Q: What is the starting design, and how does it sit on its target?

A: It is a three-helix minibinder against a eukaryotic acetyltransferase of the GNAT family. All structures and binding outcomes here are computer predictions, not measurements.

Q: These are the sequences.

Target: MTHLRMMHVDDMFTFNNVNFDSYTETYRVSFYHNYIARWPGMCQIAQAVNGSIQGYMIGKSEDLSGGADLPHSLRGHVSAVTVDPRYRRNGVASQLMDNFEAVSEKQYKGYFIDLFVRASNKTAIEFYKRRGYIVYREVANYYGDEDAYDMRKATALDREKETLTPKATRIAPNEYD

Starting binder: MTKEELIEKASNLHKPFVLKMKKLAEEEGNEQLEVDADMGSPLLNDMKRAPEKFSLEEIEDLVKYFEKVLS

Here is the predicted structure of the unmutated complex.
């Protein structure tokens, strides 16, 4: 029923039904376009056979070493995953995550996958825990109005699970790496 | 304005911007606006952490984006 395809910049116009000014719309489109251009394998649309858009994934591959020679610092980052309310509980989010995890490990050679989730979003936290993600640390005020959990899952490339042990369990939003 | 001054300005606008976007999302029935608000957090926090990796224009654009939504 659902298939995954690569996202195109034009897909972003199907998600906006608010009348913003032209600058705001252009900025928003350029933001997503930069993801699509840089990490096309990590930006996917979930689409039904009839053409309906059911959800999407935006992500990136990033090396978190901050000028140090740190082992296992390359990772896949889920920047957003969303499913249209009409298609929730149909496995769409799981399909998007399965693809992202596979691409992150096999194409981009990441040692772990991480994401931020609002600390209050219990449904999302439980979804990721059932997928084998752990709460790696808290990030104070990450969203401006709320703390985030930094959640991680190691890939098979991190054989000893070294990426799952944080130096600190709570950090400021500009302190991660 | 310097990068540091612009980053400080964006930082002061961040919470009001997120709250405005959440209000608009509720009023419009459009969850995408919450996603858009959340996507701005990693960008701003990366600019705070490593401003040398961003051009002055990139930081100015983020400030203007926050200001336009708030206006």
């Amino acid at each position: 029923m659902t298939h995954l395809r690569m996202m195109h910049v034009d897909d972003m116009f199907t998600f906006n039904n608010v009348n913003f000014d032209s600058y705001t719309e252009t900025y928003r489109v350029s933001f997503y376009h930069n993801y699509i251009a840089r990490w096309p394998g990590m930006c996917q649309i979930a689409q039904a056979v009839n053409g309906s858009i059911q959800g999407y994934m935006i992500g990136k591959s990033e090396d978190l070493s901050g000028g140090a020679d740190l082992p296992h610092s390359l990772r896949g980052h889920v920047s957003a995953v969303t499913v249209d309310p009409r298609y929730r509980r149909n496995g769409v989010a799981s399909q998007l995550m399965d693809n992202f995890e596979a691409v992150s490990e096999k194409q981009y050679k990441g040692y772990f996958i991480d994401l931020f989730v609002r600390a209050s979003n219990k449904t999302a936290i439980e979804f990721y825990k059932r997928r084998g993600y752990i709460v790696y640390r808290e990030v104070a005020n990450y969203y401006g109005d709320e703390d985030a959990y930094d959640m991680r899952k190691a890939t098979a490339l991190d054989r000893e699970k070294e990426t799952l042990t944080p130096k600190a369990t709570r950090i400021a939003p500009n302190e991660y790496d | 304005m310097t990068k540091e001054e612009l980053i400080e300005k964006a930082s002061n606008l961040h919470k009001p911007f997120v709250l405005k976007m959440k209000k608009l999302a509720e009023e419009e029935g459009n969850e995408q606006l919450e996603v858009d608000a959340d996507m701005g957090s990693p960008l701003l926090n990366d600019m705070k952490r490593a401003p040398e990796k961003f051009s002055l224009e990139e930081i100015e654009d983020l400030v203007k984006y926050f200001e336009k939504v708030l206006s």

Which parts meet?

A: Binder helix 1 lies against the target's F20 and its Y143–D145 loop. Helix 2 runs past the target's F31, Y32, Y35 and Y142, while helix 3 covers its Y23 and Y27.

Q: The binder's H14, in helix 1, rests against the target's Y143 and G144. Should H14Q be avoided?

A: No, it greatly boosts predicted binding and becomes the baseline. Q14 keeps only G144, but the binder's S41 and R49 gain hydrogen bonds to the backbones of target Y143 and Y176. A flexible amide may let this loop settle better than a ring does.

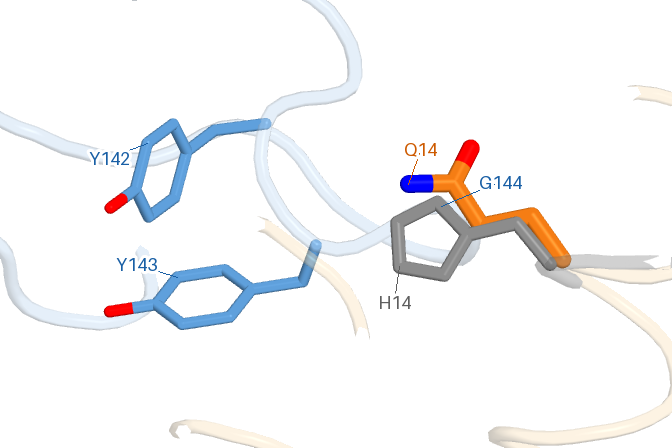
H14Q beside target Y142, Y143 and G144, with the old side chain gray, the new one orange and target residues blue. The close-ups each come from a single predicted structure, whose polar contacts are dashed; the text counts only contacts that most of the models share.

Q: E28, also in binder helix 1, grazes the target's V18. Is binding better after E28P, or not?

A: It is predicted to be much worse. P28 only brushes target N17, and the salt bridge from binder E31 to target R88 disappears. Proline probably distorts the helix end.

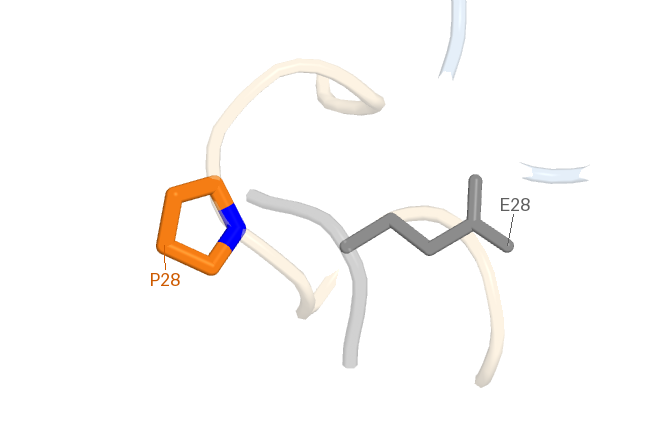
E28P, with the old binder laid onto the new pose and no target residue close enough to draw.

Q: In binder helix 2, Q32 touches target F15 and hydrogen-bonds to Y32 and Y56. Is the Q32L variant predicted to be the better binder?

A: No, far worse. Leucine retains only F15. It cannot hydrogen-bond to the tyrosines, which likely explains the loss.

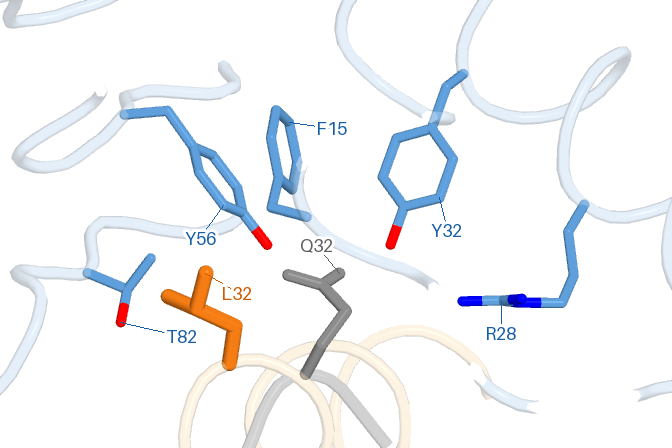
Q32L among target F15, R28, Y32, Y56 and T82.

Q: The binder's R49, further along helix 2, meets target N174 and D177 and bonds to the Y176 backbone. Should R49H be avoided?

A: Not necessarily; it is computed to be neutral, so the baseline stays. Histidine bonds to the N174 backbone instead, perhaps a fair exchange.

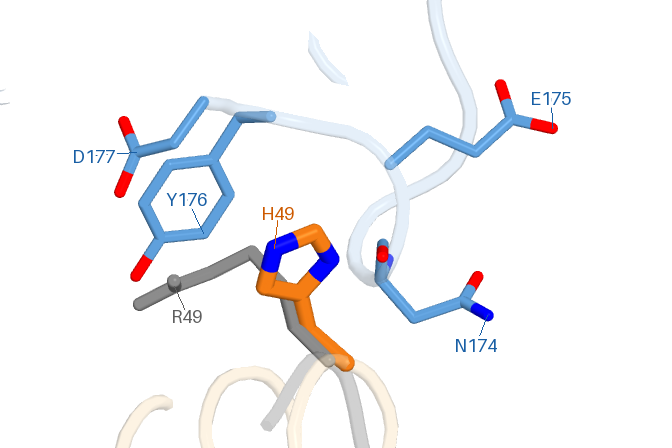
R49H near target N174, E175, Y176 and D177.

Q: Binder K15, in helix 1, lies against target G144 and D145. Does K15R improve binding, or not?

A: The prediction is essentially unchanged. Arginine keeps the positive charge and touches only G144, suggesting that the D145 contact matters little here.

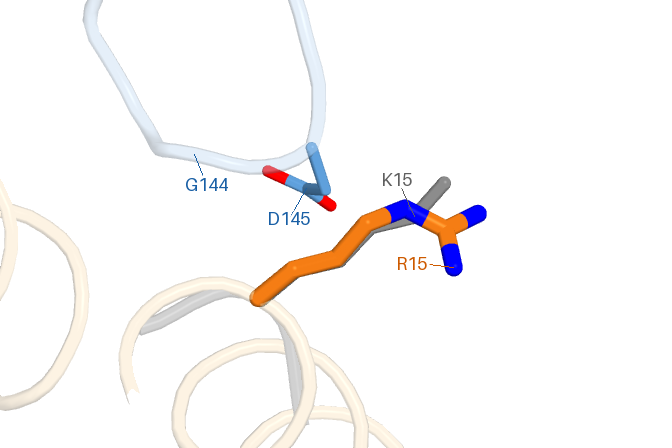
K15R beside target G144 and D145.

Q: L62, in binder helix 3, has only slight contact with target Y27. Is L62A expected to bind better?

A: No, much worse. Alanine touches target F31, but binder M39 loses that ring. Leucine may support the helical bundle behind the interface.

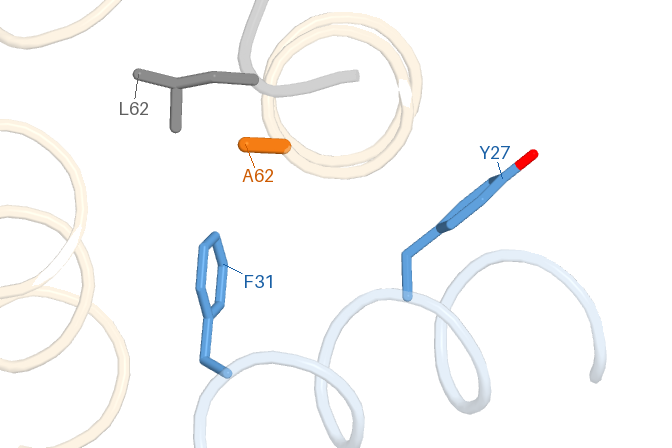
L62A near target Y27 and F31.

Q: E31, in binder helix 2, forms a salt bridge with target R88. Is E31Q a swap to avoid?

A: Not necessarily; modelled binding is about level. Glutamine hydrogen-bonds to target T82, R88 and the V83 backbone and touches P85, apparently compensating for the lost charge.

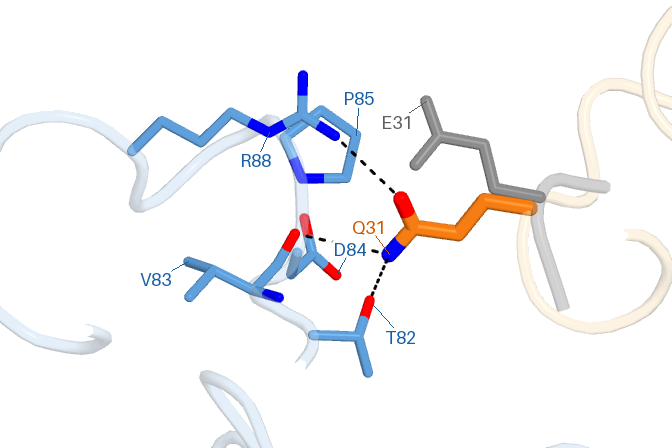
E31Q with target T82, V83, D84, P85 and R88.

Q: L56, in binder helix 3, makes no lasting target contact. Is binding better after L56K, or not?

A: It is predicted to be worse. Lysine makes no lasting contact either, yet binder S41 and R49 lose their bonds to the target backbone. The local contacts don't explain this; replacing a hydrophobic residue may unsettle the fold.

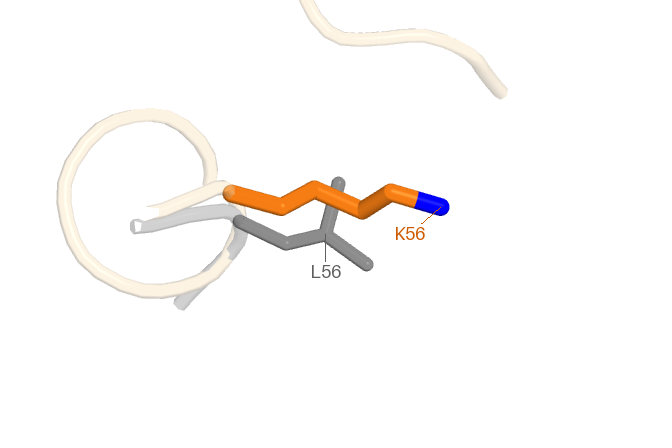
L56K, with no target residue near enough to draw.

Q: P42, within binder helix 2, sits against target Y142 and Y143. Is P42E predicted to be the better binder?

A: Yes, and it joins H14Q in the baseline. Glutamate hydrogen-bonds to target Y35, H77 and S79 and forms a salt bridge with K60. It seems to satisfy a polar pocket that proline cannot, and removing proline may also help the helix.

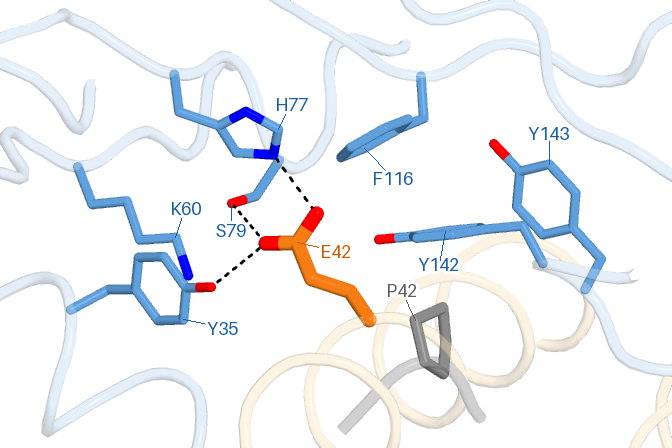
P42E among target Y35, K60, H77, S79, F116, Y142 and Y143.

Q: Nearby, binder D38 forms a salt bridge with target R118 and touches Y143. Should D38V be avoided?

A: Yes, predicted binding drops. Valine keeps Y143 but loses the charge pairing, the likely cause.

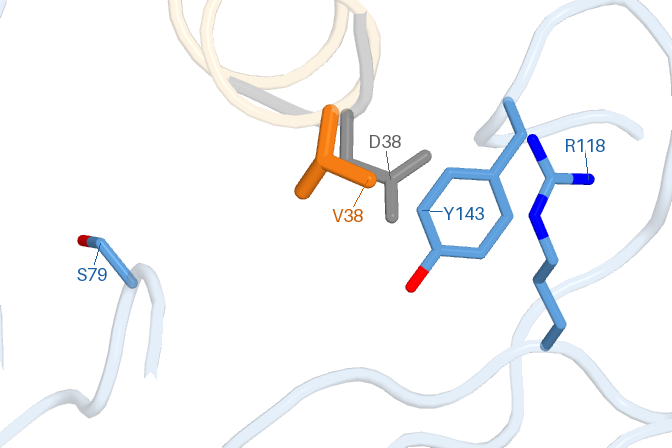
D38V beside target S79, R118 and Y143.

Q: D36, on the same binder helix, touches target R28 and hydrogen-bonds to Y32. Does D36E help, or not?

A: Computed binding stays much the same. The longer acid keeps Y32, forms a salt bridge with R28 and bonds to target N16. Binder Q32 loses its own bond to Y32, possibly offsetting those gains.

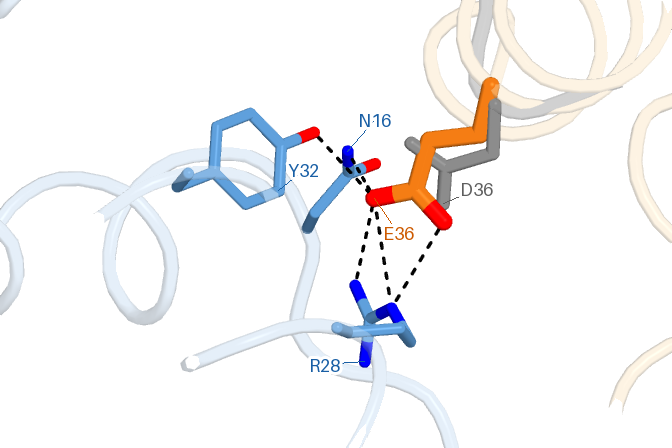
D36E with target N16, R28 and Y32.

Q: Binder M39, midway along helix 2, nestles among target F31, Y32, Y35 and S79. Is the M39F variant predicted to bind better?

A: No, comparably. Phenylalanine meets the same residues, so this aromatic patch appears to accept either hydrophobic side chain.

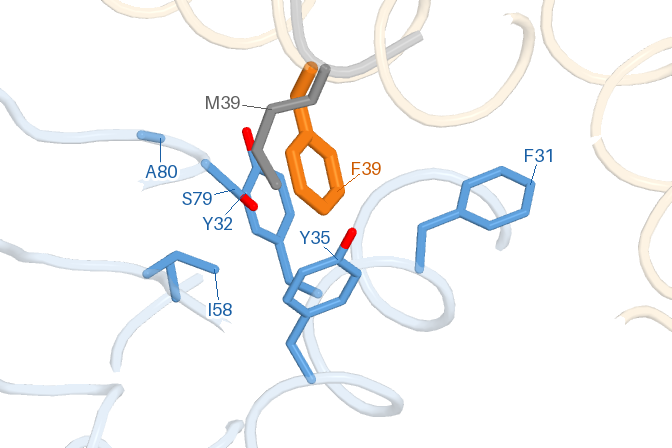
M39F among target F31, Y32, Y35, I58, S79 and A80.

Q: K53, in a binder loop, skims target D63 and G66. Should K53F be avoided?

A: Not necessarily; the predicted effect is neutral. Phenylalanine finds no stable partner, and the lysine probably contributes little.

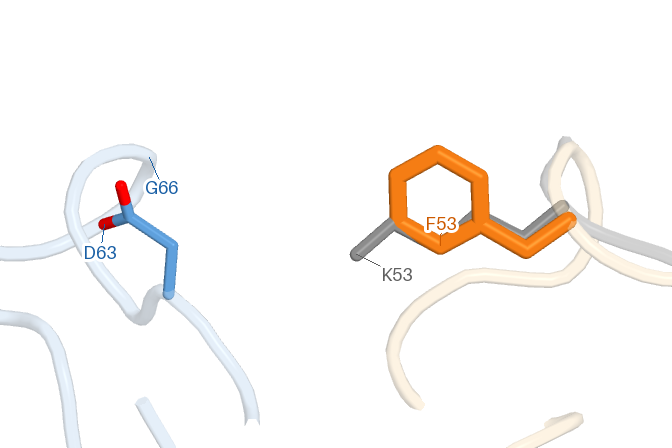
K53F near target D63 and G66.

Q: In binder helix 2, N45 hydrogen-bonds to the target's Y142 backbone and touches Y142 and P173. Is binding better after N45T, or not?

A: It is modelled as far worse. Threonine loses these partners and meets target N16 instead, suggesting a shifted pose. The shorter, branched side chain may be unable to make the backbone bond.

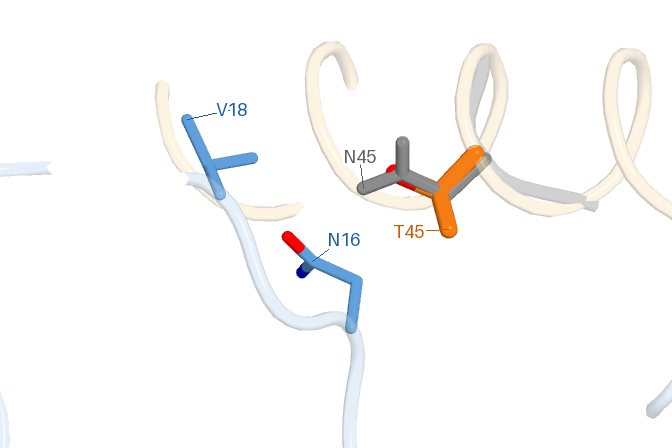
N45T with target N16 and V18, the old binder laid onto the new pose.

Q: N30, in the loop before binder helix 2, lightly touches target N17. Is N30D predicted to be the better binder?

A: No, about equal, so the baseline stands. Aspartate makes fuller contact with N17, but this edge position seems indifferent to the added charge.

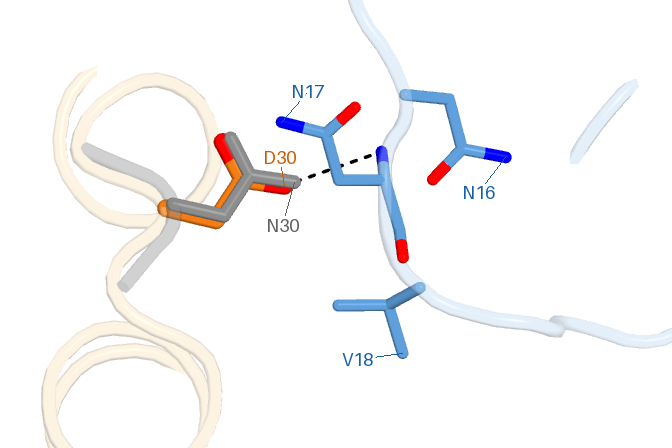
N30D near target N16, N17 and V18.

Q: Which design comes out best overall?

A: H14Q/P42E, predicted to bind far better than the start, with a confidently modelled interface.

Final binder: MTKEELIEKASNLQKPFVLKMKKLAEEEGNEQLEVDADMGSELLNDMKRAPEKFSLEEIEDLVKYFEKVLS

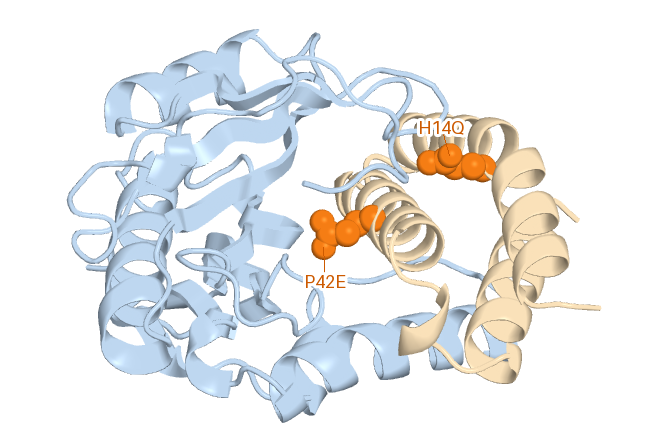
The final complex, with the target pale blue, the binder pale orange and the side chains that differ from the start as orange spheres.

Q: What does this target want from a binder?

A: The predictions favor polar side chains along helix 2: Q32 for the target's Y32 and Y56, D38 for its R118, E42 for the pocket around its K60, and N45 for its Y142 backbone. Between them, binder position 39 takes methionine or phenylalanine against the target's aromatic patch. In helix 1, glutamine is preferred to histidine at position 14.

They also favor keeping the binder's L56 and L62, probably as structural support, and avoiding proline at 28 and 42, leucine at 32, valine at 38 and threonine at 45. The swaps at binder positions 15, 30, 31, 36, 49 and 53 are tolerated without predicted gain, even when they add contacts.